# Side-chain replacements in a nanobody against UDP-2,3-diacylglucosamine hydrolase

The target was UDP-2,3-diacylglucosamine hydrolase from Betaproteobacteria.

Target sequence: MLTIAGTARFISDLHLRAERPDLTARFAAFLADTAAAKIEALFILGDLFEYWIGDDDLADPFNAQVCKLLRDLADRGTRIYFIAGNRDFLIGGTFAAAAGMRLLSDVETVGAGGTATLLMHGDTVCTDDIPYQEFRRMVRSPDWQRTFLARPLAERRAEVENLRRRSAEAMQGKTAAIMDANNASIREALTAHGCTRLIHGHTHRPGHEVIQLASGNAERWVLSDWDTGRGDALEIDAAGIRRIDLSA

Starting nanobody, numbered sequentially along the chain: EVQLLESGGGLVQPGGSLRLSCAASGRTLSTAIIGWFRQAPGKGREFVATINWFNGRTYYGDSVKGRFTISRDNSKNTAYLQMNSLRAEDTAVYYCAAFFGPFGSFYDPETYYYWGQGTQVTVSS

Modelled complex:
């Protein structure tokens, strides 16, 4: 089990993209503060990027900019950990090495502030959405990823452009649907890993709640997505866990 | 650029059958998800069926399970929708749609970013 003796910070669902330089600036400021506060570890619980289509896309100037921001933090002594989300699970070893971060499994246990803490992006516990879980299993398989990554980069980039165009058209006058986590799946994950605290993102419903387990109470902390007027981080040290408001 | 060309729509009596075709061109289909949605007047687009080119798996909407079959011909880059035991409520414009992953869901029309022009299927006595 990974153990953090000092202070750890947690973020997710930044959905960084070139069209939102305001979010990139917020990220840069957050990383500068993290370095200044001498934070021992930063955990990124997925969806750092709006879309990641393979490490050869590090050639894109925007992606290189984000990579450099992470590398600068790592060079100043913060250990950076990454759990993939449903938008950036194709991040691999080339990007991780360039950014100075370590790739973690989809579900990870961390000792932080004296508490066994379960980390995940959060999509795996949205088990009521059976079509999504089947799709997730397929696109996370090595054979599928090898086939997709063998396509020319220009073709993969065109897919993202088309998806952004489609999403912009669909979002006119509408609010994006939020995928709900399944409470039984959450209890099962906490019990199976022997944890009394869960931190995750994905649902875009930031909050904190107590969860009843057969063995006693646990707590669930949900990170915010980043957008205009929305955003946060969690911080854990010996004094406990707290939320940092990044919405401004 | 991917182009999708539907064919096979028409008028049919209840209990009858039709076969729709969707010919795809412009790109290798190895990771393609190609499927059918339908839209009746005054309603949103309803998921009908999809086929995953990567592994051949098929998925069906609840209203068509057991009556409709989706299939493919890799040599022609064509998906087929065999519609049997047609009912009046199957009347709609049927759209072929496609995406290439890795983001989205099989059933969500927002995931599909290539669409055909649609073909009318009318089930009437």
């Amino acid at each position: 089990m990974l153990t953090i003796a000092g202070t750890a910070r947690f973020i997710s669902d930044l959905h960084l993209r070139a069209e939102r330089p305001d979010l990139t600036a917020r990220f840069a400021a957050f990383l500068a503060d993290t370095a200044a506060a001498k934070i021992e570890a930063l955990f990124i619980l997925g969806d750092l990027f709006e879309y990641w289509i393979g490490d050869d896309d590090l050639a894109d100037p925007f992606n290189a900019q984000v990579c450099k921001l992470l590398r600068d933090l790592a060079d100043r002594g913060t250990r950076i950990y990454f759990i993939a989300g449903n938008r950036d699970f194709l991040i691999g070893g080339t990007f991780a090495a360039a950014a100075g971060m370590r790739l973690l499994s989809d579900v990870e246990t961390v000792g932080a502030g004296g508490t066994a803490t379960l980390l995940m992006h959060g999509d795996t516990v949205c088990t009521d959405d059976i079509p999504y879980q089947e799709f997730r299993r397929m696109v996370r398989s090595p054979d599928w990823q090898r086939t997709f990554l063998a396509r020319p980069l220009a073709e993969r980039r065109a897919e993202v452009e088309n998806l952004r165009r489609r999403s912009a058209e669909a979002m006119q006058g509408k609010t994006a649907a939020i995928m709900d986590a399944n409470n039984a799946s959450i209890r099962e994950a906490l019990t199976a890993h022997g944890c009394t605290r869960l931190i995750h993102g994905h649902t875009h419903r930031p909050g904190h709640e107590v969860i009843q387990l057969a063995s006693g109470n646990a707590e669930r902390w949900v990170l915010s997505d980043w957008d205009t007027g929305r955003g946060d981080a969690l911080e854990i040290d010996a004094a406990g866990i707290r939320r940092i408001d990044l919405s401004a | 650029e991917v182009q999708l060309l539907e064919s096979g729509g028409g008028l049919v009596q209840p209990g009858g059958s039709l076969r729709l075709s969707c010919a795809a061109s412009g790109r290798t289909l190895s990771t393609a998800i190609i499927g059918w949605f339908r839209q009746a007047p005054g309603k949103g687009r309803e998921f009908v069926a999809t086929i995953n080119w990567f592994n051949g798996r098929t998925y069906y909407g609840d209203s068509v399970k057991g009556r409709f079959t989706i299939s493919r011909d890799n040599s022609k880059n064509t998906a087929y929708l065999q519609m049997n035991s047609l009912r009046a409520e199957d009347t709609a414009v049927y759209y072929c749609a496609a995406f290439f992953g890795p983001f989205g869901s099989f059933y969500d029309p927002e995931t599909y970013y290539y669409w055909g022009q649609g073909t009318q299927v009318t089930v009437s006595s």

Every structure and outcome here was computed, and none was measured in a laboratory.

## P102->Y and F106->M

The first variant changed two CDR3 residues of the starting nanobody, the initial working design. P102 sat against target F89, V139, W144 and F148, and F106 against target F135. With both replacements, the nanobody was predicted to bind far worse. It could not be placed reliably on the target. Tyrosine may have been too bulky for the proline's niche, though the paired edits could not be judged separately.

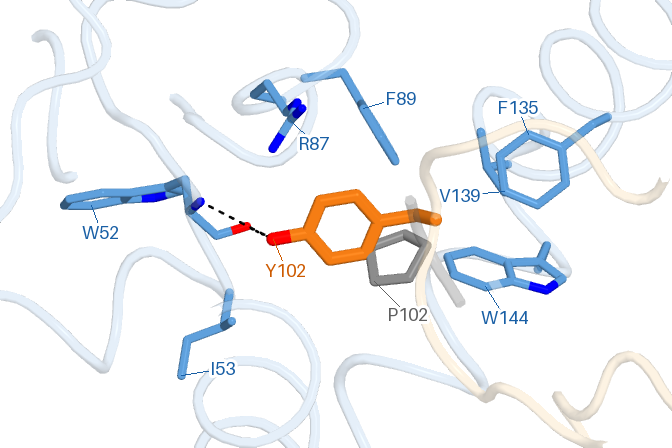
P102->Y, with the old side chain gray, the new one orange, and target residues including F89, V139 and W144 blue. Only one of the repeated predictions is pictured each time, with dashes for its possible hydrogen bonds; the text counts only contacts that most of the models share.

## F106->M and Y114->D

Here F106, the partner of target F135, was replaced together with Y114, which grazed target E159 and N162. Predicted affinity came out behind the working design. M106 still reached F135, but D114 held no lasting contact, and binder T31 lost target W144. Either the loss of ring stacking or a carboxylate near target E159 could have been responsible.

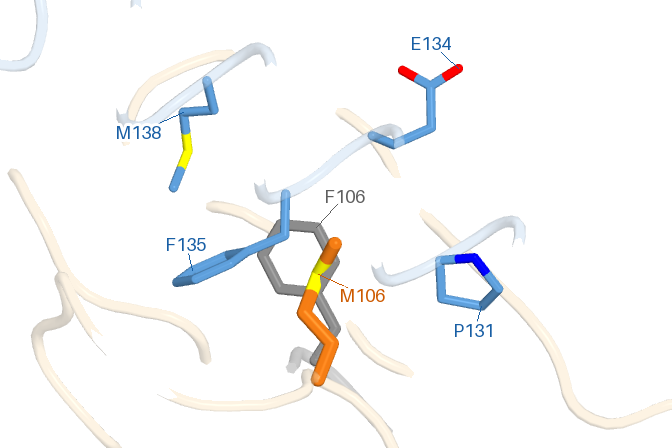
F106->M near target P131, E134, F135 and M138.

## P102->N

This variant changed only the proline that lay among target F89, V139, W144 and F148. In simulation it bound far less favorably than the working design. No dependable binding geometry emerged. Asparagine probably suited the greasy surroundings poorly, and it lacked the ring with which proline restrains a loop.

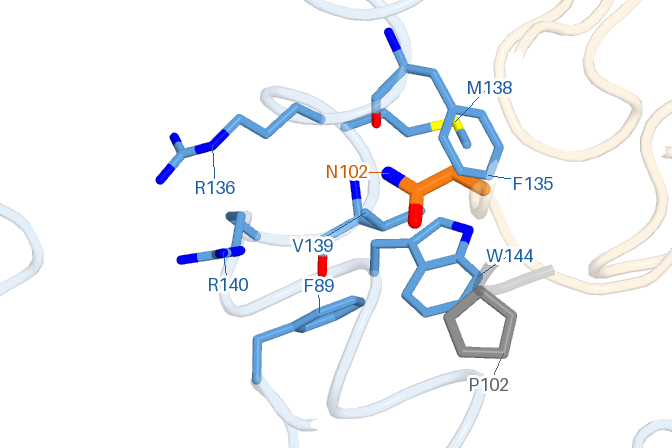
P102->N, overlaid on the earlier design's pose, near target F89, V139 and W144.

## F103->L

F103, also in CDR3, occupied a pocket formed by target Y51, I53, R87, F89 and L163. Given leucine there, the nanobody was expected to bind worse. L103 retained only R87 and L163, while binder P102 lost target V139 and binder E110 lost target A170. Leucine was hydrophobic but apparently too small to span the pocket.

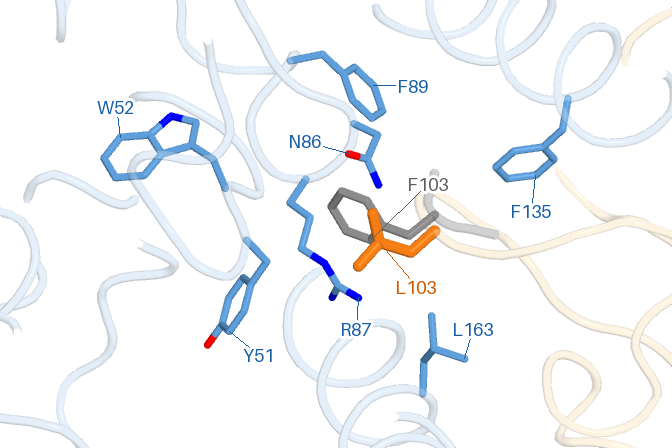
F103->L among target Y51, R87, F89 and L163.

## P102->D

Aspartate replaced the proline next to target V139 and the rings of F89, W144 and F148. Computed affinity fell far behind the working design. The model could not settle on an arrangement for the complex. Burying a charge among nonpolar groups is costly, but tyrosine and asparagine had fared similarly, suggesting that proline's shape and stiffness mattered too.

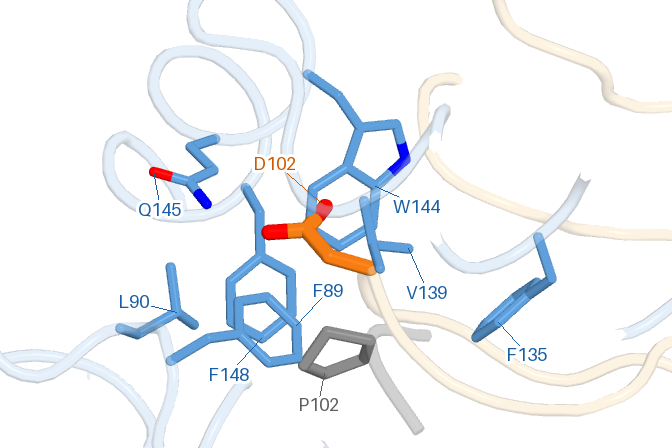
P102->D, overlaid on the earlier design's pose, near target F89, V139, W144 and F148.

## F103->D

Aspartate next replaced the ring that touched target Y51, I53, R87, F89 and L163. The modelled variant bound much less favorably than the working design. Its position on the target was uncertain. Although target R87 offered a positive charge, a short carboxylate presumably could not make up for the missing hydrophobic surface.

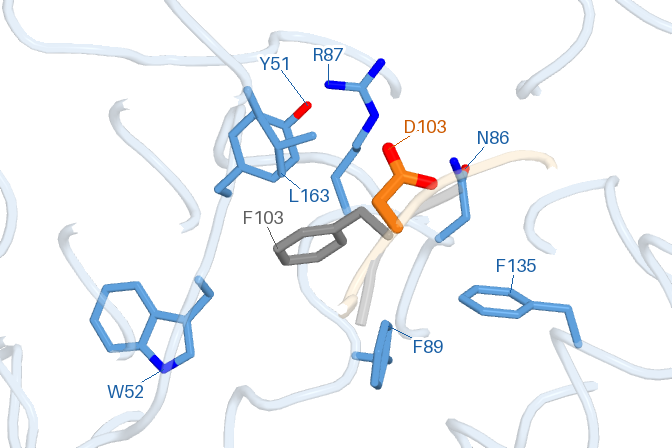
F103->D among target Y51, R87, F89 and L163.

## G104->F

G104 in CDR3 only brushed target Y132 and F135. With phenylalanine there, binding was predicted to be far weaker. F104 reached target L163, and new interactions joined the binder F100 backbone to target R151 and binder E110 to target K174. However, binder F103 lost target I53. The added bulk may have unseated the neighboring ring, or the loop may have needed glycine's backbone freedom.

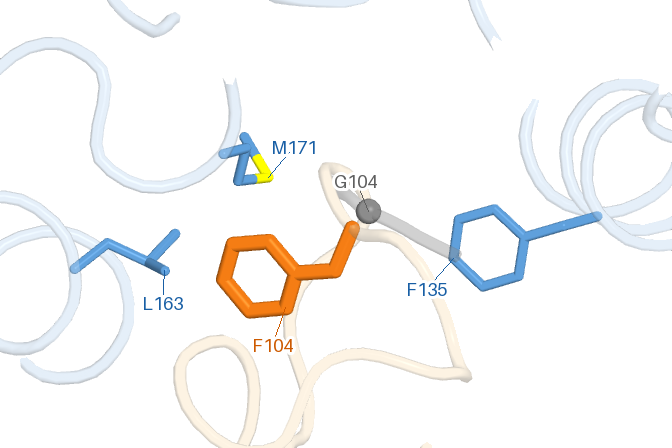
G104->F near target F135, L163 and M171.

## Y107->V

Y107 in CDR3 rested on target P131. The valine variant came out ahead in predicted affinity and became the working design. V107 kept the P131 contact, and framework R45 no longer sat close to target R166. Easing that repulsion may have helped, although the local contacts offered no clear explanation.

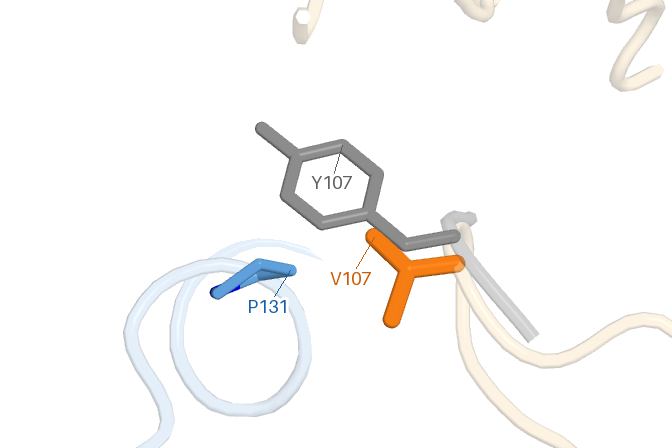
Y107->V beside target P131.

## Y112->V

Y112 in CDR3 had made a backbone hydrogen bond to target R166. In the simulated complex, the valine variant bound far less favorably than the working design. It had no trustworthy placement. A backbone bond need not depend on the side chain, so the contacts did not explain this, but the tyrosine may have supported the CDR3 fold.

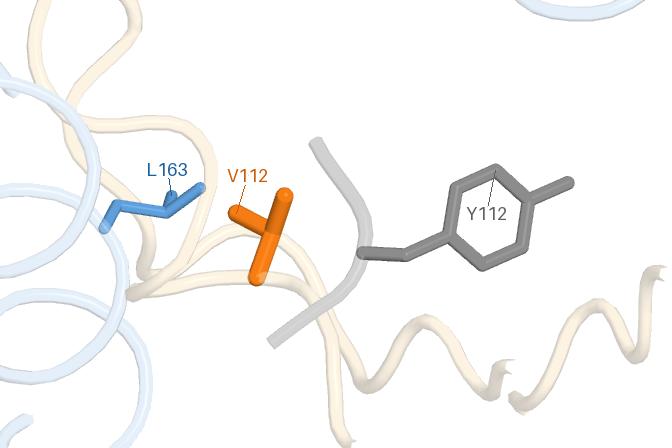
Y112->V, overlaid on the earlier design's pose, near target L163.

## F103->A

This replacement removed the ring from the pocket of target Y51, I53, R87, F89 and L163. The nanobody was expected to bind far worse as a result. A103 touched only Y51, and binder P102 lost target V139 and W144, although binder F54 gained target T147. Emptying the pocket seemed to loosen the adjacent proline as well.

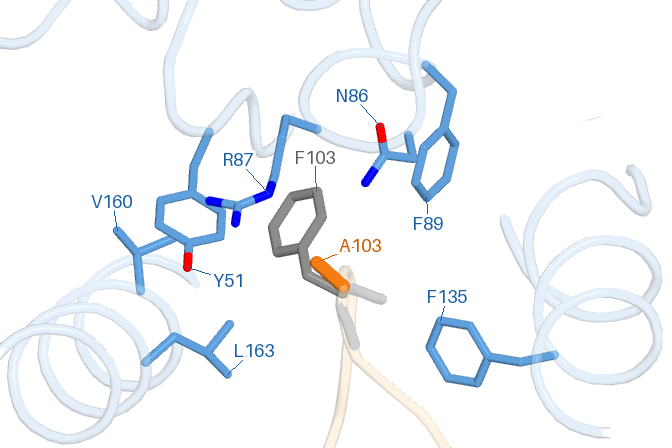
F103->A among target Y51, R87, F89 and L163.

## F103->W and Y113->A

The pocket phenylalanine was replaced along with Y113, which hydrogen-bonded to target E159 and lay against E159, N162, L163 and R166. Computed affinity came out ahead, and this variant, still carrying V107, became the working design.

W103 kept target Y51, I53, R87 and L163, exchanged F89 for V160, and hydrogen-bonded to the R87 backbone. A113 retained only target E159 and L163. Binder R27 gained contacts with target R151 and the E155 backbone, and the binder F100 backbone bonded to target E159, while binder Y59 and F106 lost target E134. The indole plausibly filled the pocket better, but this variant alone could not apportion the credit.

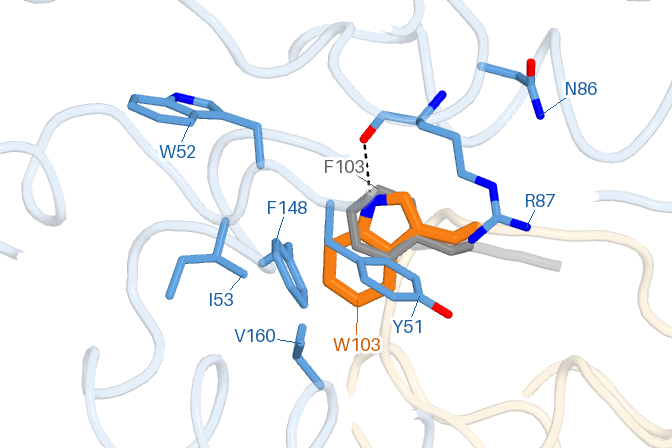
F103->W among target Y51, I53, R87, F148 and V160.

## W103->F

Phenylalanine returned, with A113 retained, in place of the tryptophan that filled the pocket and bonded to the target R87 backbone. The modelled variant bound less favorably than the working design. F103 regained target F89 but lost V160 and the hydrogen bond, and binder R27 lost its interactions with target E155. This isolated a benefit from tryptophan, probably owed to its larger ring and its NH donor. The separate effect of Y113->A remained unknown.

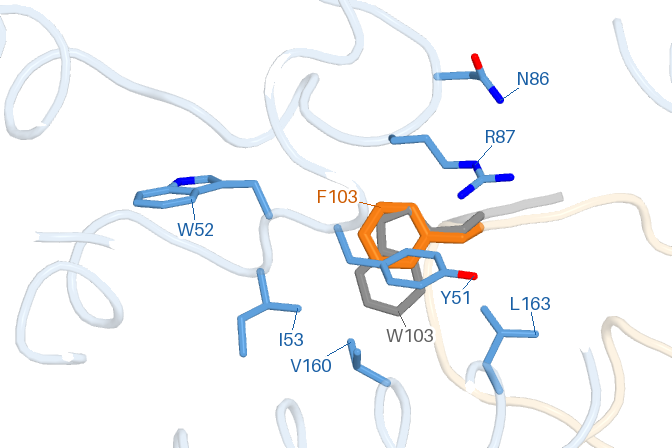
W103->F among target Y51, I53, R87, V160 and L163.

## F99->R

F99, near the start of CDR3, lay against target F135. Given arginine, the nanobody was predicted to bind better, and the variant became the working design. R99 only skimmed target F135 and E159. Binder F54 gained target T147, but binder R27 lost its salt bridge to target E159 and binder P102 lost target F148. These contacts did not account for the gain, though a positive charge near acidic E159 may have contributed.

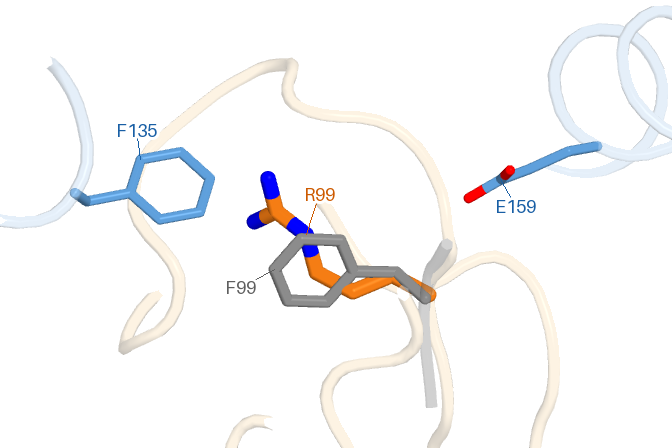
F99->R near target F135 and E159.

## V107->Y

By this stage V107 had no persistent target contact, and tyrosine was restored. Predicted affinity came out about even, so the working design kept valine. Y107 touched and hydrogen-bonded to target D129 without evident net benefit. Valine's earlier advantage therefore seemed to depend on the rest of the interface.

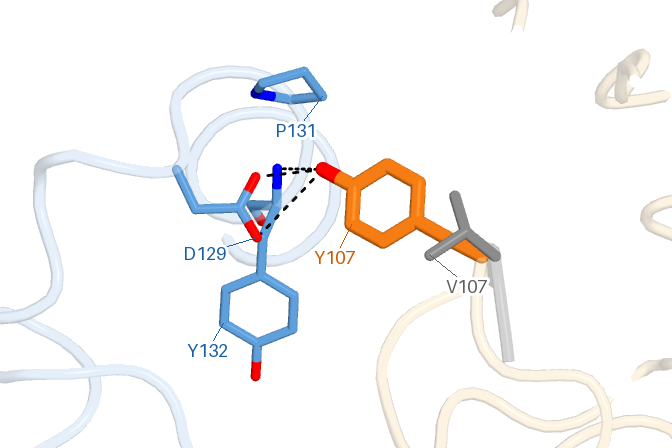
V107->Y near target D129, P131 and Y132.

## G101->Y and Y114->D

Both residues engaged target E159: G101 hydrogen-bonded through its own backbone, while Y114 lay against E159 and bonded to its backbone. In simulation the double variant bound far less favorably than the working design. No reliable pose was found. Crowding at 101 and charge repulsion at 114 were both plausible, but neither was tested alone.

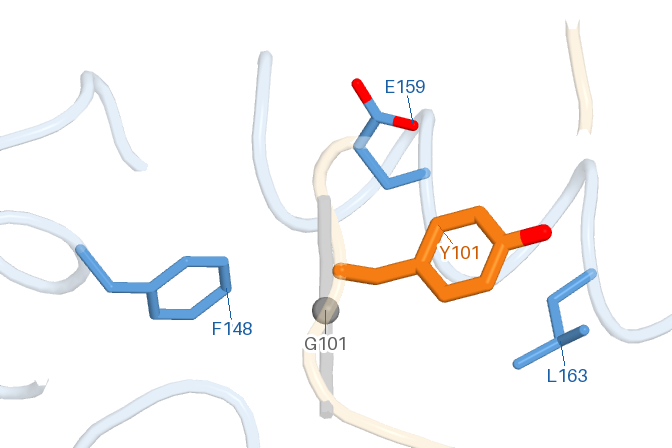
G101->Y near target F148, E159 and L163.

## The final design

The best design overall carried F99->R, F103->W, Y107->V and Y113->A. It was predicted to bind far better than the starting nanobody, with a confidently modelled interface.

Final sequence: EVQLLESGGGLVQPGGSLRLSCAASGRTLSTAIIGWFRQAPGKGREFVATINWFNGRTYYGDSVKGRFTISRDNSKNTAYLQMNSLRAEDTAVYYCAARFGPWGSFVDPETYAYWGQGTQVTVSS

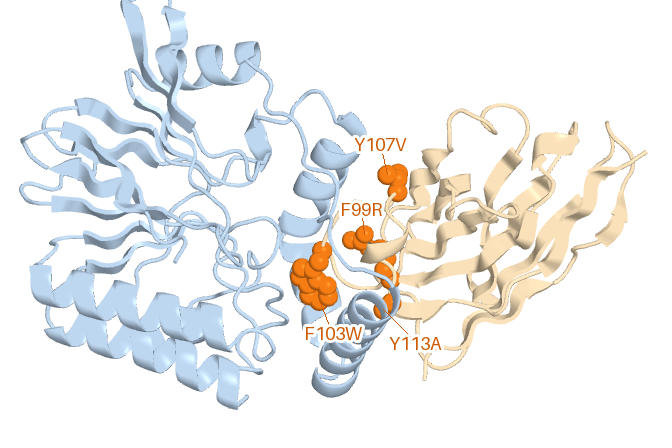
The final complex, with the target pale blue, the binder pale orange, and side chains that differ from the start as orange spheres.

## What the target wants from a binder

The predictions chiefly favored two neighboring CDR3 residues. Position 103 needed a large aromatic side chain, preferably tryptophan, which in the final model met target Y51, I53, R87, F148 and V160 and bonded to the R87 backbone. Position 102 called for proline against target F89, V139 and W144.

Around this core, the binder F100 and G101 backbones and Y114 hydrogen-bonded to target E159, and F106 covered target P131 and F135. Binder T31 and F54 lay against target W144 and T147, while R27 and R57 formed salt bridges with target E155 and E134, although these CDR1 and CDR2 residues were never varied. Arginine was favored over phenylalanine at 99, alanine was accommodated at 113, and 107 accepted valine or tyrosine.

The predictions argued against replacing P102, putting a smaller or acidic residue at 103, adding bulk at G104, or exchanging Y112 for valine. Methionine at 106, tyrosine at 101 and aspartate at 114 also warranted caution, though each appeared only in paired replacements.